Our target was a Chloroflexota protein containing a mycothiol-dependent maleylpyruvate isomerase metal-binding domain: MNTKQEALPLLRAEFERWNALLASLSEAQLTSPQLDDGWSIKDAVAHLHAWQQRSVARVQAALAGGEPNYPNLPAELDPETEDVDALNAWFHSQTREQPWPEVYGNWRANFAHLLQLSAQVPDELWLGDERYPWMDGYPLLGVLEGTYEHHQEHWEFLQPVLAGFQP

We started from this 75-residue minibinder: MLSDEEEKEKLLARFLARVAYSARSPAPEEVRLERAERYLRYAEARMRRRGLPPLSEEEAEEARRRARRIIRERR

Co-folded model of the target and the binder:
Amino acid sequence: MNTKQEALPLLRAEFERWNALLASLSEAQLTSPQLDDGWSIKDAVAHLHAWQQRSVARVQAALAGGEPNYPNLPAELDPETEDVDALNAWFHSQTREQPWPEVYGNWRANFAHLLQLSAQVPDELWLGDERYPWMDGYPLLGVLEGTYEHHQEHWEFLQPVLAGFQP
Amino acid sequence: MLSDEEEKEKLLARFLARVAYSARSPAPEEVRLERAERYLRYAEARMRRRGLPPLSEEEAEEARRRARRIIRERR
């Protein structure tokens, strides 16, 4: 993907297929810890949402000017210098007891918000490797690319579990 | 305070950690290798943004060899 015009349709299709999948599963299937890490599908969706909040913060900063207002992290965690596993464990600890309707509602609303905000950002602001210092060498389009790829990876992680649902 | 060498080593370690995460996917090896190539480009972009010396061809090829090993040793 090289432009917002290419990225947004791909993200919208990704959002739609995740919605269709999640709507097709029972709450028992969604909350069962059947993924390789001992995670449920609910845990995977909460994990995607936690990272997606940072994606929204970046797009909001591009629209409004200034720096991203990221969700708070403990003082000892720093996304730039900390092991990603520690960040993921923190997100998991904060969300693992949330009921499915809350997790689903949050992920769905946040993804829809990302798409809506992204449509408002002028096309020229998405390109340029050095336009936003807080993107650390990436263009703003990297937010959409990263969001898309992260959802694709977790879709792939789900496939063995989904196959087990259909004897 | 990190030297340029130490900071480059940390960025390469993050690259390899990202490859290891992605290598867990049941996607075809070719797809996982293509993703690893993209992650290497991201690491190089970060080095450029931070004013660090770029990877030499030898350093980049070594990084690719390590990524390929990780991918081939995972499912």

The site was acidic. A target helix presented Glu145, Glu149, Glu153 and Glu156 alongside His154 and Phe157, while a neighbouring stretch offered Asp129, Glu130, Asp136 and Tyr138. The binder faced it with two helices and their connecting loop. All structures and binding effects here are model predictions, not experimental findings.

## Candidate 1: R14N and R48K

Had R14N and R48K been adopted, the target would have been held more weakly, the prediction said. Binder Arg14 had grazed target Pro79 and Glu80, and Arg48 had formed a salt bridge with target Asp129. The candidate could not be placed reliably, leaving the cause unclear. The starting design remained the incumbent.

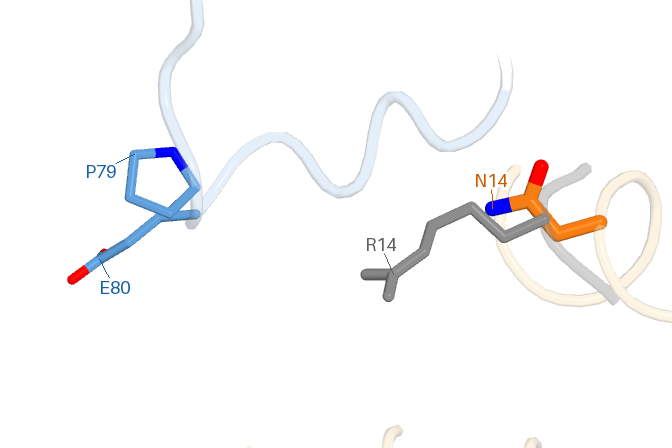
R14N is shown near target Pro79 and Glu80, with the old side chain gray, the new one orange and target residues blue. These views use one predicted model apiece and draw its polar contacts as dashes; some don't hold up in repeat predictions, and the text doesn't count them.

## Candidate 2: R49H

With R49H, the modelled association seemed to improve. In the binder's second helix, arginine had rested against target Pro133, Asp136 and Gly137. Histidine kept the last two contacts and hydrogen-bonded to target Glu130, so perhaps a compact polar ring fitted this stretch better. This became the incumbent.

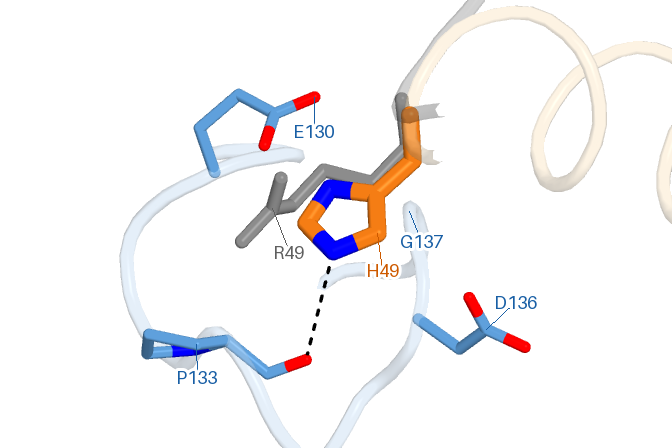
R49H is shown with target Glu130, Pro133, Asp136 and Gly137.

## Candidate 3: R14L and R35H

Under R14L and R35H, predicted binding was far worse. Binder Arg14 had only brushed target Glu82, but Arg35 had bridged target Glu149 and Glu156. No dependable pose emerged, though I suspected that a shorter, mostly neutral histidine could not replace those salt bridges. Both edits were dropped.

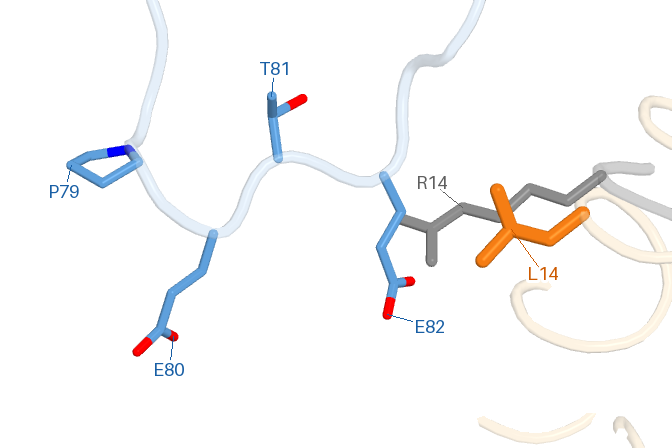
R14L is shown beside target Pro79, Glu80, Thr81 and Glu82.

## Candidate 4: Y39T and Y42H

The way I saw it, Y39T with Y42H was a non-event for predicted binding. Binder position 39 lost its hydrogen bonds to target Glu149 and Glu153. His42 still leaned on target Tyr138, but target Glu145 lost its bonds to binder positions 38 and 42. The contacts did not explain why this cost so little. The incumbent stayed.

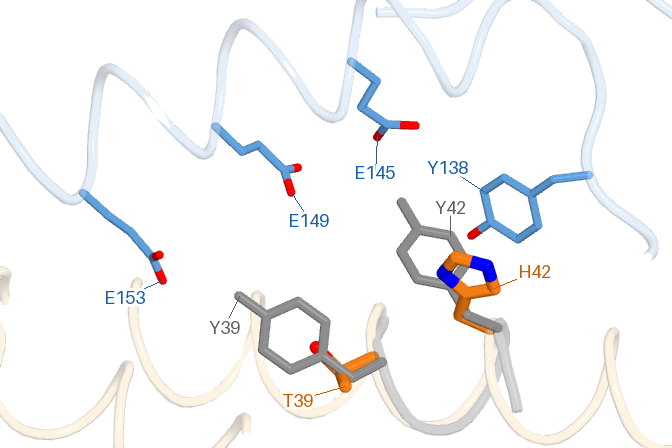
Y42H and Y39T are shown with target Tyr138, Glu145, Glu149 and Glu153.

## Candidate 5: A27R and Y42V

Had we adopted A27R and Y42V, the expected grip on the target would have been about equally tight. Arg27, in the binder's loop, gained a salt bridge to target Glu156. Val42 still touched target Tyr138, while target Glu145 again lost both bonds. Gain and loss may have cancelled, and neither edit was kept.

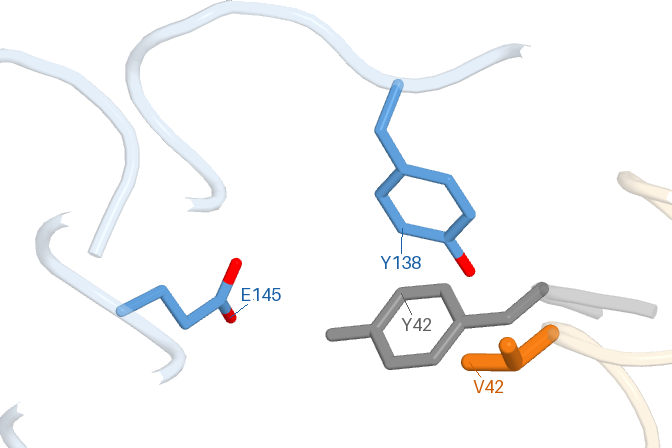
Y42V is shown beside target Tyr138 and Glu145.

## Candidate 6: Y21L and A43R

With Y21L and A43R, the computed association seemed to deteriorate sharply. Tyr21, in the binder's first helix, had hydrogen-bonded to target His154 and lain against target Phe157; binder Ala43 had scarcely reached target Tyr138. Losing the ring and hydroxyl could have hurt, as could the bulky arginine, but there was no trustworthy pose to consult. The incumbent stood.

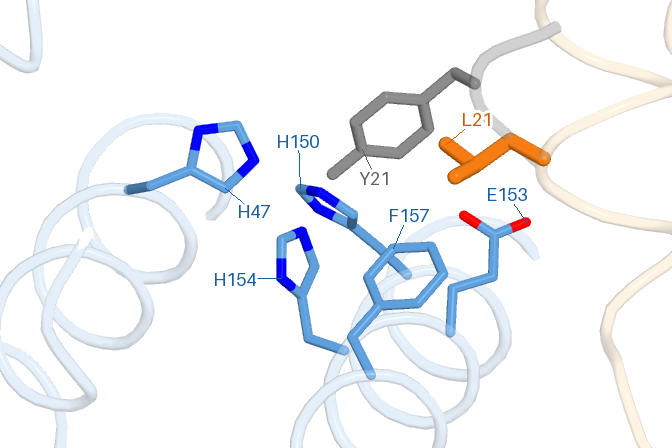
Y21L is shown among target His47, His150, Glu153, His154 and Phe157.

## Candidate 7: E7R and Y39R

Under E7R and Y39R, predicted binding was better. Binder position 39 traded hydrogen bonds to target Glu149 and Glu153 for a salt bridge to Glu149. Position 7 made no lasting contact before or after. Both edits made the binder more positive, which plausibly suited the acidic surface, and they went forward together.

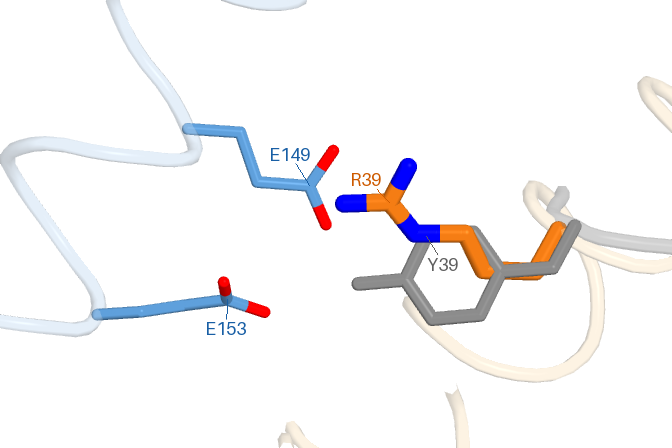
Y39R is shown with target Glu149 and Glu153.

## Candidate 8: R50K

As I read it, R50K was a loss for predicted binding. Binder Arg50 had paired with target Asp136, whereas lysine settled against target Glu80. Binder Arg24 also lost its salt bridge to target Asp37. Charge alone was apparently insufficient; arginine's reach and forked tip may have mattered. Arg50 stayed.

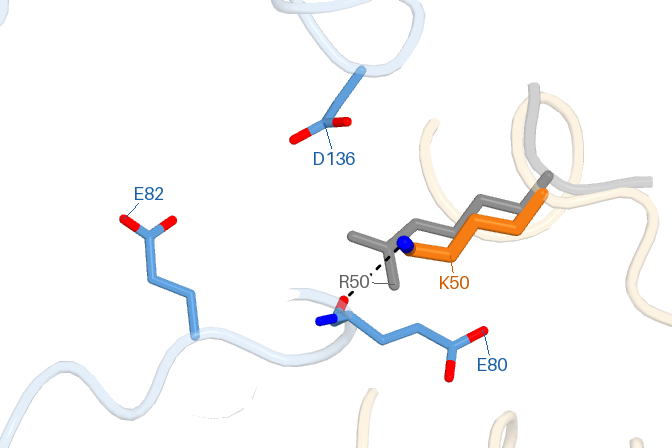
R50K is shown near target Glu80, Glu82 and Asp136.

## Candidate 9: L11R and R50H

Had L11R and R50H been adopted, the modelled hold on the target would have been far weaker. Binder Leu11 had made no stable contact, so I suspected the removal of Arg50, the partner of target Asp136. With two edits and no reliable pose, that remained a guess. Neither was kept.

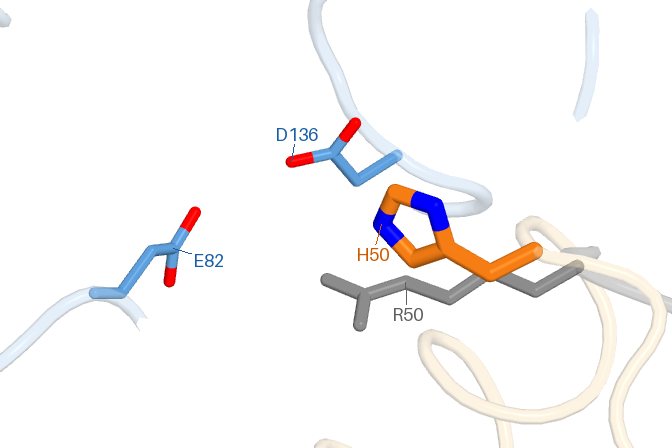
R50H is shown beside target Glu82 and Asp136.

## Candidate 10: R14A

With R14A, the predicted association seemed to hold. Binder Arg14 had by now formed a salt bridge with target Glu82, and alanine put nothing in its place. That bridge looked dispensable, which shifted my suspicion in the earlier pairs toward R48K and R35H. The incumbent was unchanged.

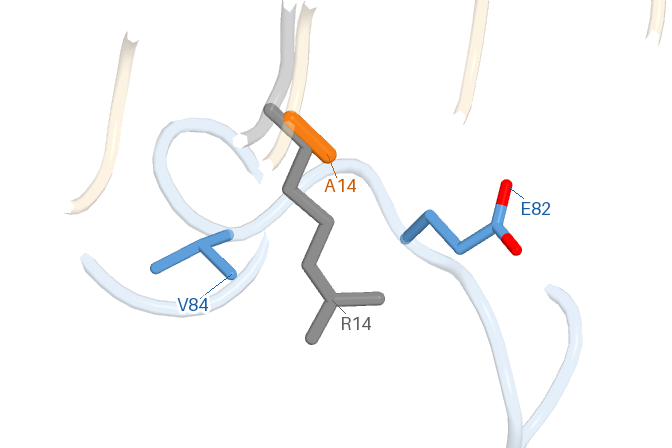
R14A is shown near target Glu82 and Val84.

## Candidate 11: Y21I and S22D

Under Y21I and S22D, computed binding was far worse. Binder Tyr21 and Ser22 had hydrogen-bonded to target His154 and Glu153, respectively. The new pose was uncertain, but isoleucine lacked tyrosine's ring and hydroxyl, and aspartate may have repelled that glutamate. Both edits were discarded.

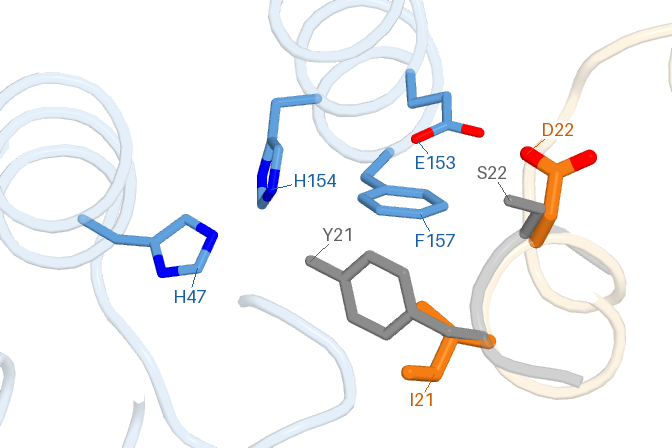
Y21I and S22D, laid onto the incumbent's pose, are shown with target His47, Glu153, His154 and Phe157.

## Candidate 12: P26G and A27L

To my eye, P26G with A27L was a gain for predicted binding. In the binder's loop, Leu27 took over from Pro26 in resting against target Glu156. Binder Tyr21, Arg35 and Tyr42 gained contacts with target Glu153, Gln152 and Pro139, respectively, although polar links to target Asp37 and Glu156 disappeared. Perhaps a more flexible loop let the helices resettle. This became the incumbent.

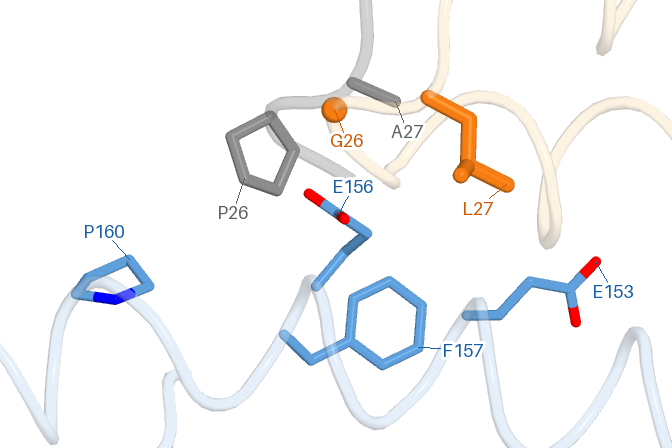
P26G and A27L are shown with target Glu153, Glu156, Phe157 and Pro160.

## Candidate 13: R32L and M47I

With R32L and M47I in place, the target was expected to be held more tightly. Neither position, both in the binder's second helix, touched the target consistently before or after, so the contacts offered no explanation. Both edits were carried forward.

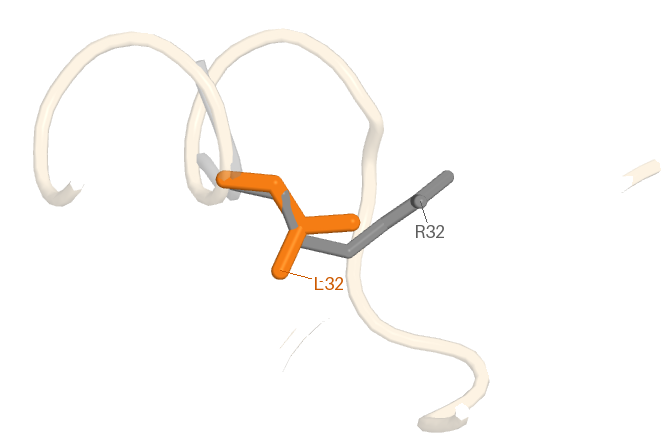
R32L is shown with no target residue close enough to draw.

## Candidate 14: R35S and R39T

With R35S and R39T, the modelled association seemed to deteriorate greatly. Both binder arginines had formed salt bridges with target Glu149, and Arg39 another with target Glu153. Ser35 managed a hydrogen bond to target Glu149, while Thr39 lost steady contact. Removing two long, positive side chains from this acidic patch was the likely cause. The incumbent stayed.

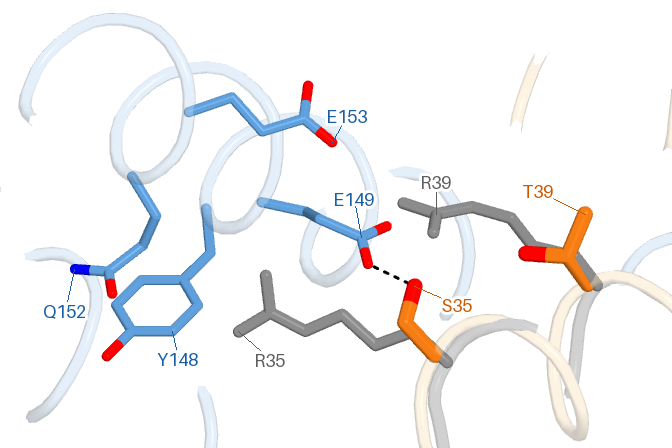
R35S and R39T are shown with target Tyr148, Glu149, Gln152 and Glu153.

## Candidate 15: Y42W and H49E

Under Y42W and H49E, predicted binding was worse. Binder Trp42 touched more of the target but lost the hydrogen bond to its Glu145. Binder Glu49 gave up histidine's hydrogen bonds and put a negative charge near target Glu130. Repulsion was plausible, though neither edit was tested alone. Both were dropped.

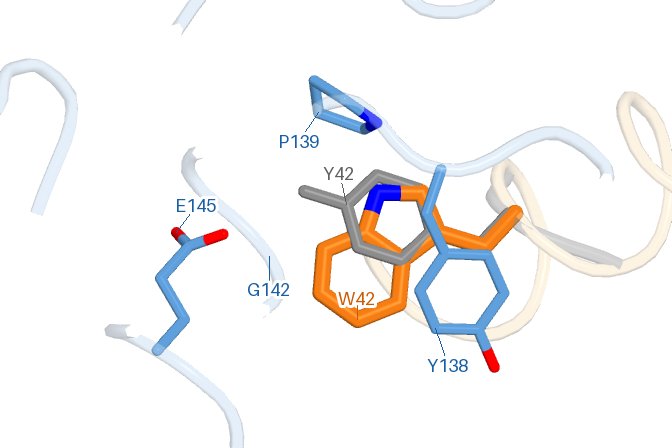
Y42W is shown against target Tyr138, Pro139, Gly142 and Glu145.

## The final design

The best design was candidate 13, carrying E7R, P26G, A27L, R32L, Y39R, M47I and R49H: MLSDEERKEKLLARFLARVAYSARSGLPEEVLLERAERRLRYAEARIRHRGLPPLSEEEAEEARRRARRIIRERR

It was predicted to bind far better than the start. Its interface was confidently modelled and included a salt bridge from binder Arg7 to target Glu80.

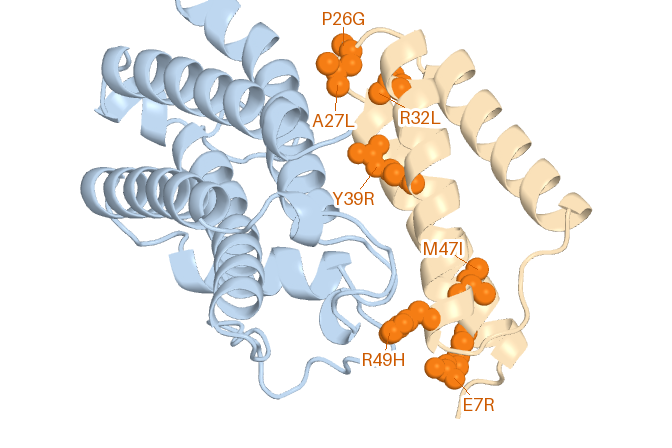
The final complex is shown with the target pale blue, the binder pale orange and side chains differing from the start as orange spheres.

So what did this target want? The predictions favored binder arginines facing its acids: positions 35 and 39 at target Glu149 and Glu153, and position 50 at target Asp136, where even lysine fell short. Binder Arg18, Arg38, Arg46 and Arg48 supplied further salt bridges, though none was tested alone. The predictions also favored histidine at binder position 49 and, on the evidence of paired edits, Tyr21 and Ser22 against the target helix, Gly26 with Leu27 in the loop, and Leu32 with Ile47. Binder positions 14 and 42 appeared more forgiving. The changes to avoid, by these predictions, were shortening the central arginines, swapping Tyr21 for an aliphatic side chain, and putting acids at binder positions 22 or 49, next to the target's own.